Engineer: The target is a bacterial nucleotidyltransferase domain-containing protein.

Target sequence: MAEELTPTPASARHLTEVRRIVLAGLRGYRARLYLFGSWAKGTASRNSDIDVAVWPEEPIPRHVLSAIREALDESRVLYPVDLVDLSEAPARLRERVMREGRPWND

Starting minibinder sequence: NPPMTEAEALRFVKELLPAEYIRGELPEGVTIEEVLRSLAEAREALEAVGLEDSAEMVRELERFWREQQQ

Here is the predicted structure of the unmutated complex.
């Protein structure tokens, strides 16, 4: 079976770096992390934001999420990253992440 | 002047390339030629500091935007 879309080496490295930065910023907090949207489905193009969802299992201070966004902004990742806190998201978005999402931590 | 560091190059590139250029969206009052000029400068800066994965992504953007000129 052929892969539906083989990401370029550059795009794969960008995904790995986003995951690393987000996991590092969440260290010490219990949270589930998901990739969702077109990148999780393998339909991403160069025009796609990288969609990342955090589902906290305990309260996470707002400055932690802000620091992660700043680290992503300062990183070598040039794709826009959309970091979503599922505890405050509409139910429709949570359902979408549960349906489409790919766990990035376990 | 010392050579540009990786961090300095990334800051330069991110100021030069707004998210609209990444998304393939042409801002009001900006020409495609201007976008391509910014992308070329960004690519050169990234190549100079050895950020090859980022430079490759910019090359893909350059191809996309050149296609929009046709």
């Amino acid at each position: 079976m052929a892969e539906e879309l083989t990401p370029t080496p550059a795009s794969a490295r960008h995904l790995t770096e986003v995951r690393r930065i987000v996991l590092a910023g969440l260290r010490g907090y219990r949270a589930r992390l998901y990739l969702f949207g077109s990148w999780a489905k393998g339909t991403a193009s160069r025009n796609s934001d990288i969609d990342v969802a955090v589902w906290p299992e305990e309260p996470i201070p707002r400055h932690v999420l802000s620091a992660i966004r700043e680290a992503l902004d300062e990183s070598r990742v040039l794709y826009p990253v959309d970091l979503v806190d599922l505890s405050e998201a509409p139910a429709r978005l949570r359902e979408r992440v549960m349906r489409e999402g790919r766990p990035w931590n376990d | 002047n010392p050579p540009m560091t990786e961090a300095e190059a990334l800051r330069f590139v991110k100021e030069l390339l707004p998210a609209e250029y990444i998304r393939g969206e042409l801002p009001e009052g900006v020409t495609i030629e201007e976008v391509l000029r910014s992308l070329a400068e960004a690519r050169e800066a990234l190549e100079a500091v050895g950020l090859e994965d980022s430079a490759e992504m910019v090359r893909e953007l350059e191809r996309f935007w050149r296609e929009q000129q046709q």

Analyst: All structures and binding effects here are computed, not measured.

Engineer: The first candidate is L10->D + E60->N. Binder L10 rests against target R76, and binder E60 grazes target T8, R46 and Y79. Is this a weaker or stronger partner than our reference, the starting design?

Analyst: Much weaker, it appears, with no reliable binding pose predicted. Aspartate may remove useful nonpolar contact with the stem of target R76, though the two mutations cannot be separated.

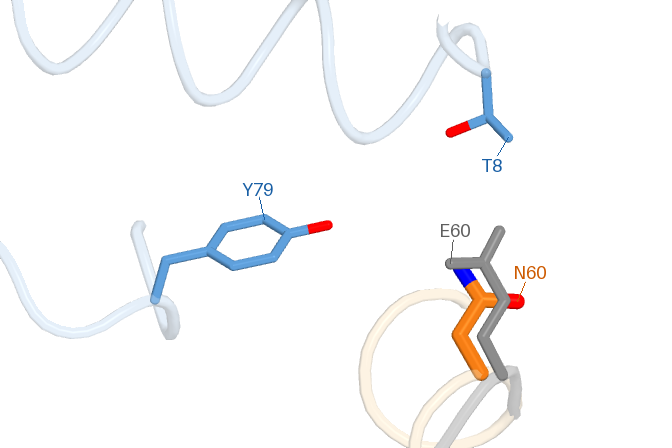
E60->N overlaid on the reference pose near target T8 and Y79, with the old side chain gray, the new one orange and target residues blue. Each close-up shows one of several predicted models, with close polar atoms joined by dashes; the text follows the consensus of the predictions, so the two can differ.

Engineer: Binder loop residue L51 touches target R76, and binder D53 forms a salt bridge with target R13. Would you expect L51->Y + D53->E to destabilise the complex?

Analyst: Yes, it is likely destabilised. Tyrosine still meets target R76 and glutamate keeps the bridge, but close packing against target R13 is lost. The larger side chains may fit less snugly.

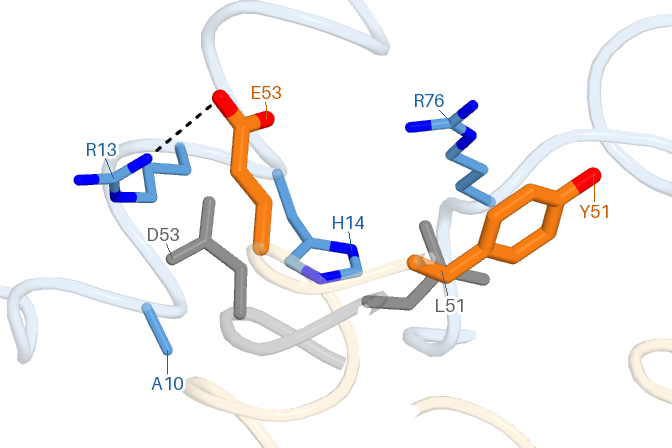
D53->E and L51->Y with target A10, R13, H14 and R76.

Engineer: Binder V13 contacts target L78, binder G24 skims target N47, and binder E56 meets target A10. Is binding enhanced by V13->I + G24->Q + E56->D?

Analyst: No, predicted binding is diminished. Isoleucine and glutamine make only glancing contacts, and aspartate makes no steady one. Target L78 gains binder L17 but loses binder S54, suggesting a disturbed fit around that leucine.

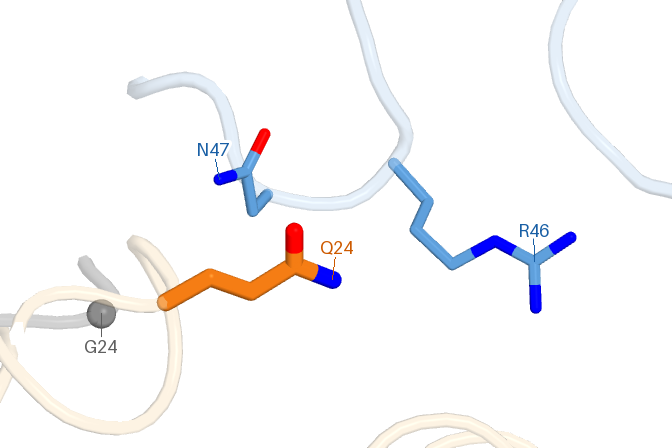
G24->Q beside target R46 and N47.

Engineer: E6->D + E56->D shortens two binder acids, the first brushing target R76 and the second touching target A10. My colleague thinks it binds more poorly than the reference. Is that true?

Analyst: Yes, the prediction agrees. Binder D56 gains a salt bridge to target R13, while binder D6 has no lasting contact. Lost reach may outweigh the new bridge.

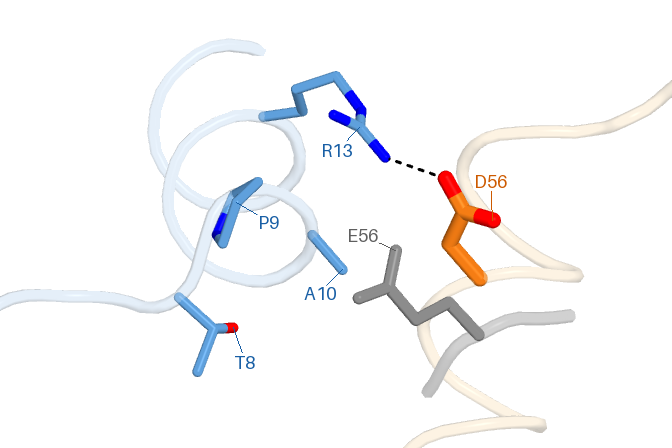
E56->D with target T8, P9, A10 and R13.

Engineer: V13->K + L51->Y changes the binder's contacts with target L78 and R76, respectively. A weaker or stronger partner?

Analyst: Far weaker in the prediction, with no convincing pose. A charge beside hydrophobic target L78 is probably costly, though the tyrosine may contribute.

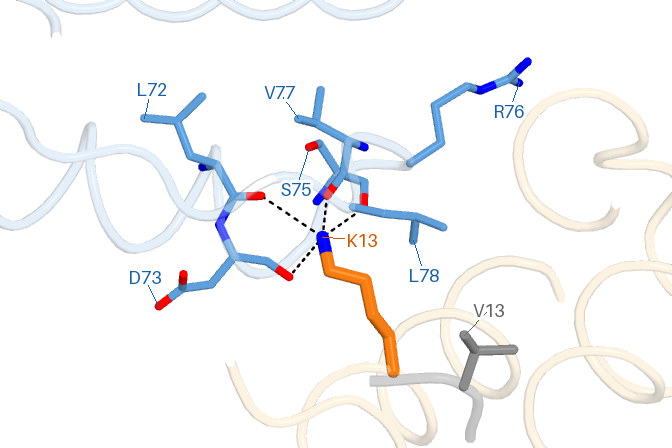
V13->K with target L72, D73 and S75 through L78.

Engineer: Binder I22 and R23, in helix 2, lie against target P80, and the arginine pairs with target D49. Would I22->L + R23->V destabilise the complex?

Analyst: Yes, likely severely, and no dependable pose emerges. Valine cannot form the salt bridge, and leucine may fit the proline differently.

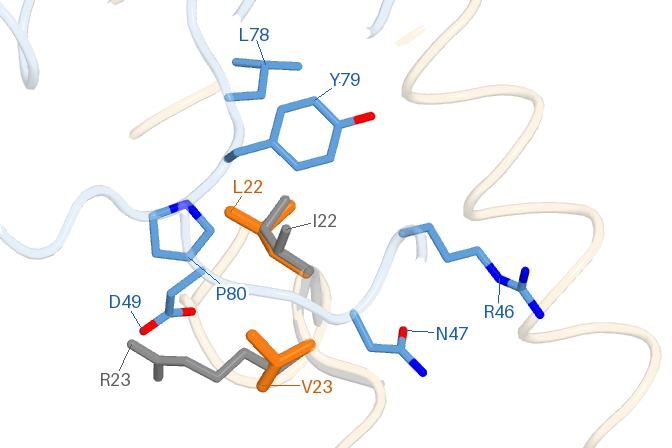
R23->V and I22->L overlaid on the reference pose near target D49 and P80.

Engineer: Binder E6 lightly contacts target R76, as binder E60 does target T8, R46 and Y79. Does E6->K + E60->P enhance binding?

Analyst: No, modelled binding is diminished. Neither new residue holds a target contact. Proline may distort binder helix 4, and lysine may be unwelcome near target R76.

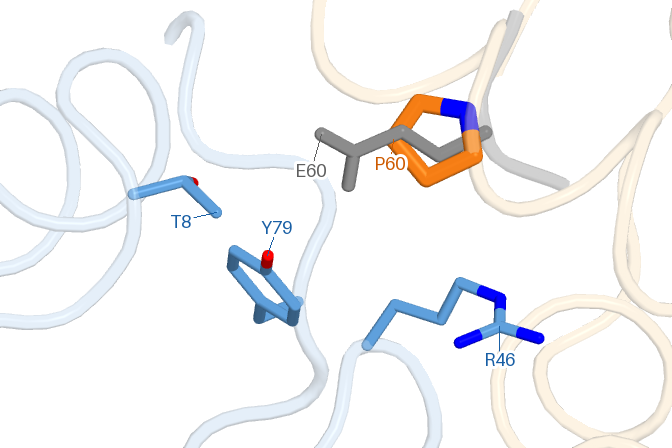
E60->P with target T8, R46 and Y79.

Engineer: L51->V + E60->M replaces the binder's loop leucine against target R76 and that same glutamate. My colleague expects poorer binding. Your opinion?

Analyst: No, it is predicted to bind more strongly and becomes the reference. Valine keeps the contact with target R76, and methionine lies against target R46. Binder I22 gains a backbone hydrogen bond to target N47, and binder E56 a salt bridge to target R13. The binder may seat better, through either mutation or both.

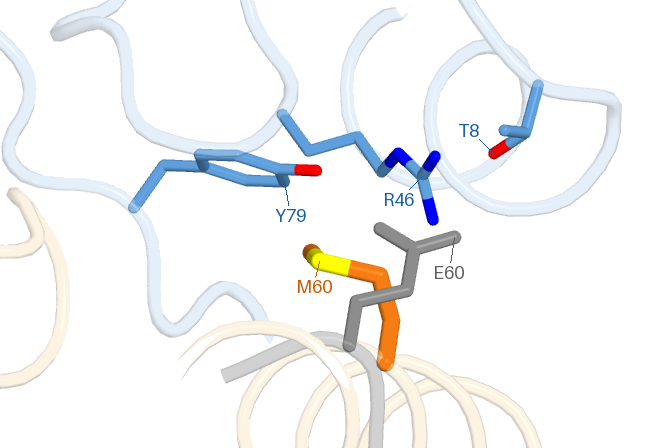
E60->M with target T8, R46 and Y79.

Engineer: Binder L39, in helix 3, has no steady target contact, while binder L61, in helix 4, just reaches target N47. Is L39->A + L61->Q a weaker or stronger partner?

Analyst: Stronger, the prediction suggests, so both mutations carry forward. Binder Q61 hydrogen-bonds to target N47 and the backbone of target R46, while binder A39 stays out of contact. Binder A19 also gains contact with target P80, and binder F64 with target R46 and N47. Glutamine plausibly satisfies polar loop groups that leucine cannot, although its effect is not isolated.

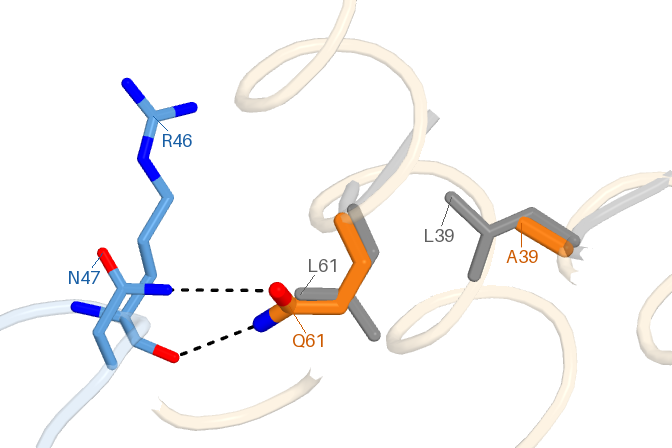
L61->Q and L39->A, with target R46 and N47.

Engineer: Binder S54 hydrogen-bonds to the backbone of target R76 and touches target L78. Binder A7 and R66 lack steady target contacts. Would A7->K + S54->A + R66->E destabilise the complex?

Analyst: No, it is likely stabilised, and this becomes the reference. Alanine gives up the hydrogen bond but stays against target L78, while binder M60 gains a backbone hydrogen bond to target R46. Alanine may suit both the helix and its nonpolar neighbour. Binder K7 and E66 remain out of contact but could help indirectly.

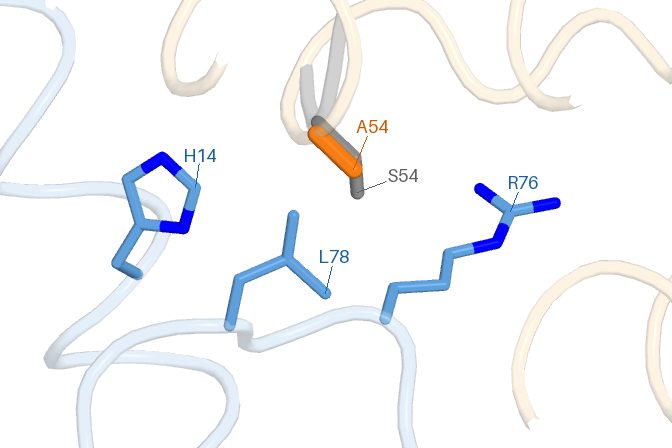
S54->A with target H14, R76 and L78.

Engineer: Binder K14 hydrogen-bonds to the backbone of target L72, D73, S75 and V77, and binder A19 meets target P80. Is binding enhanced by K14->D + A19->M?

Analyst: No, predicted binding is greatly diminished, with no trustworthy pose. Lysine seems to cap the carbonyls at the end of a target helix, which aspartate cannot do. Methionine might add crowding.

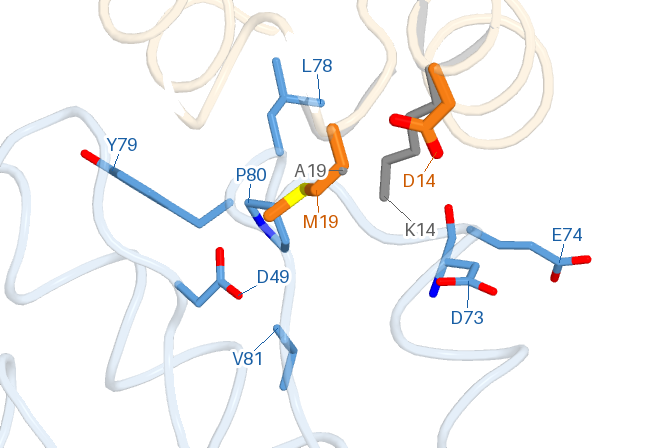
K14->D and A19->M overlaid on the reference pose near target D73, L78 and P80.

Engineer: K14->R + A19->G + M60->S changes those same positions plus binder M60, whose backbone bonds to target R46. Does it bind more poorly, as my colleague suspects?

Analyst: No, computed binding is comparable, and the reference stays. Arginine preserves lysine's hydrogen bonds, so either positive donor seems acceptable. Glycine and serine make only faint contacts, and binder Q61 loses its bond to target N47. New packing of binder I22 and R23 against target L78 and D49, respectively, may compensate.

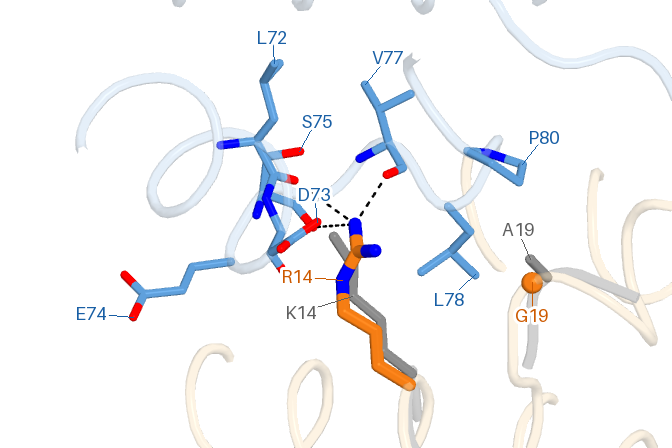
K14->R and A19->G with target L72, D73, S75, V77 and P80.

Engineer: Binder V51 sits against target R76, and binder A54 against target L78. Is V51->P + A54->S a weaker or stronger partner?

Analyst: Much weaker, it appears, as no credible pose is predicted. Serine is compatible with a bound pose in earlier designs, so I suspect proline reshapes the binder loop.

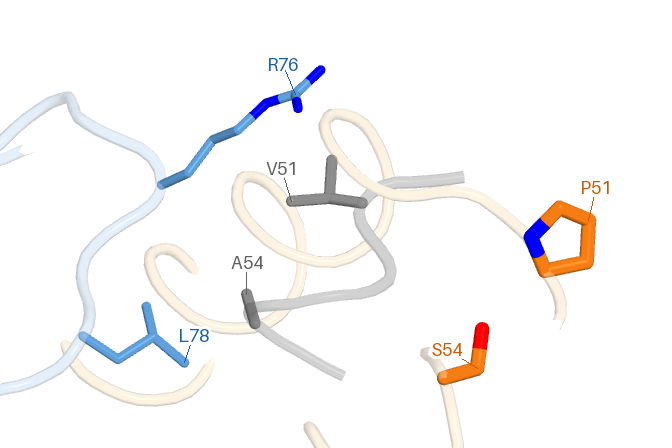
A54->S and V51->P overlaid on the reference pose near target R76 and L78.

Engineer: Binder R11 grazes target E74. Binder I22 touches target P80 and bonds through its backbone to target N47. Would R11->K + I22->V destabilise the complex?

Analyst: No, stability likely stays about the same, and we keep the reference. Lysine has no steady contact, but valine retains both of isoleucine's interactions, suggesting a smaller branched side chain suffices.

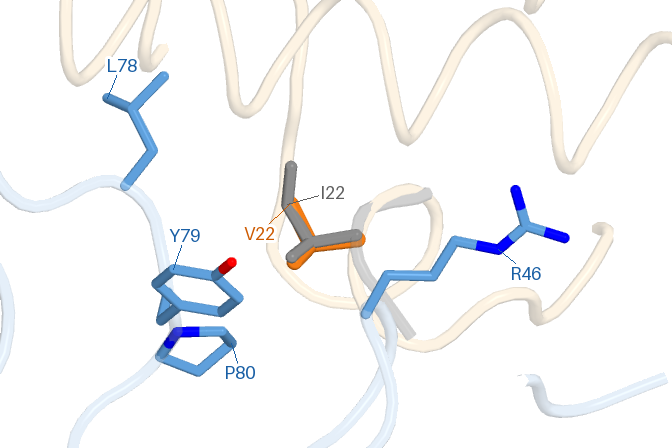
I22->V with target R46, L78, Y79 and P80.

Engineer: I22->Y + R23->V + D53->E changes that isoleucine and the binder residues bridging to target D49 and R13. Is binding enhanced?

Analyst: No, it is predicted to fall sharply, leaving no reliable pose. Both candidates containing R23->V behave this way, hinting that its salt bridge matters, but both also alter binder I22.

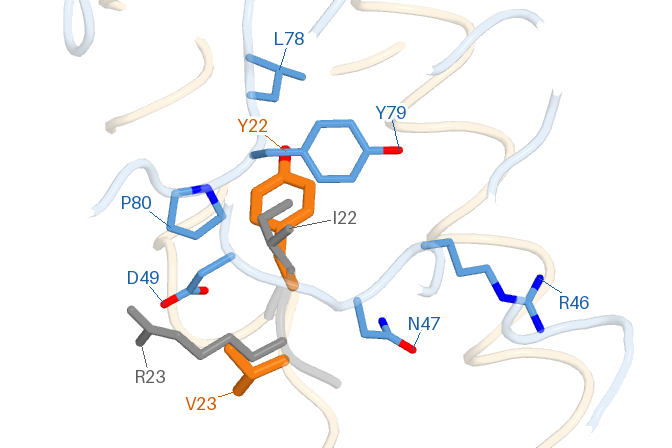
I22->Y and R23->V overlaid on the reference pose near target N47, D49 and P80.

Engineer: Binder A54 meets target L78, and binder E67 forms a salt bridge with target R46. My colleague thinks A54->Y + E67->F binds more poorly. Do you agree?

Analyst: Yes, far more poorly by prediction, without a dependable pose. Tyrosine probably overfills the space beside target L78, and phenylalanine cannot keep the charge pair.

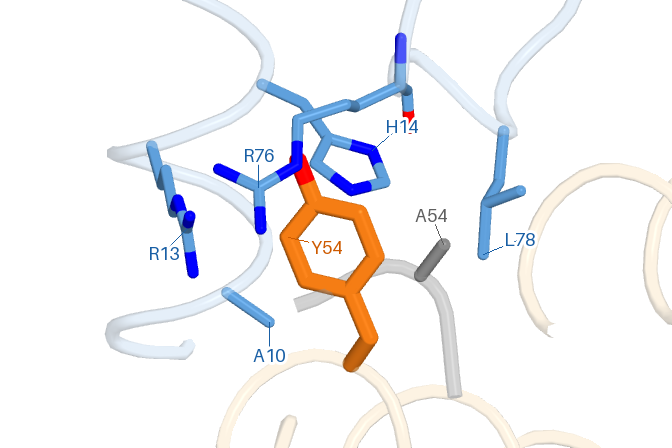
A54->Y with target R13, H14, R76 and L78.

Engineer: Binder V51 contacts target R76, and the backbone of binder M60 bonds to target R46. Is V51->I + M60->K a weaker or stronger partner?

Analyst: Far weaker, as modelled. Isoleucine still touches target R76, but lysine only skims target T8 and R46. Binder E67 loses its bridge to target R46, although binder R63 also ceases to be a like-charged neighbour of that arginine. The added positive charge may push target R46 away, but isoleucine could share the blame.

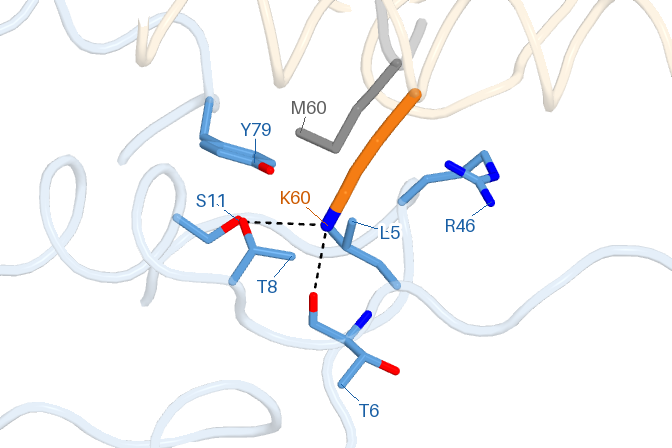
M60->K with target T8, S11, R46 and Y79.

Engineer: Which design is best overall?

Analyst: The one carrying A7->K + L39->A + L51->V + S54->A + E60->M + L61->Q + R66->E. It is predicted to bind far better than the start, with a confidently modelled interface.

Final sequence: NPPMTEKEALRFVKELLPAEYIRGELPEGVTIEEVLRSAAEAREALEAVGVEDAAEMVRMQERFWEEQQQ

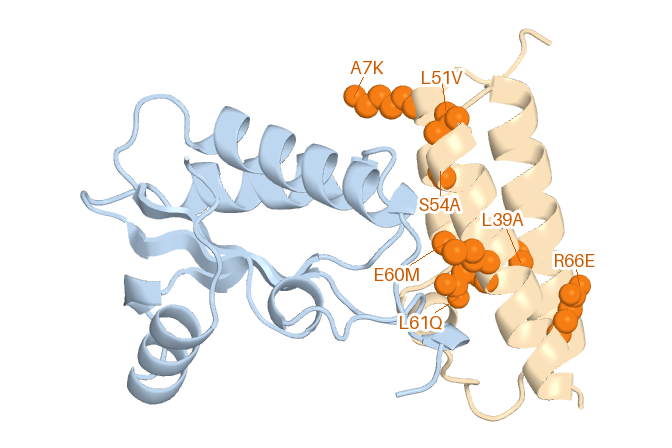
The final complex, with the target pale blue, the binder pale orange and side chains that differ from the start as orange spheres.

Engineer: What does this target want from a binder?

Analyst: The predictions favor nonpolar contacts along the target loop from R76 to P80: binder L10, V13, V51 and M57, a small alanine at 54, and isoleucine or valine at 22. Around these, they favor lysine or arginine at binder position 14 for the target's backbone carbonyls, and binder Q61 and F64 against target R46 and N47. Binder R23, D53 and E67 supply opposite charges for target D49, R13 and R46, respectively.

On the binder, they argue against aspartate at 10 or 14, lysine at 13 or 60, proline at 51 or 60, tyrosine at 22, 51 or 54, shortening E56, and removing the salt bridges. Every candidate combines mutations, so each single-position preference remains an inference.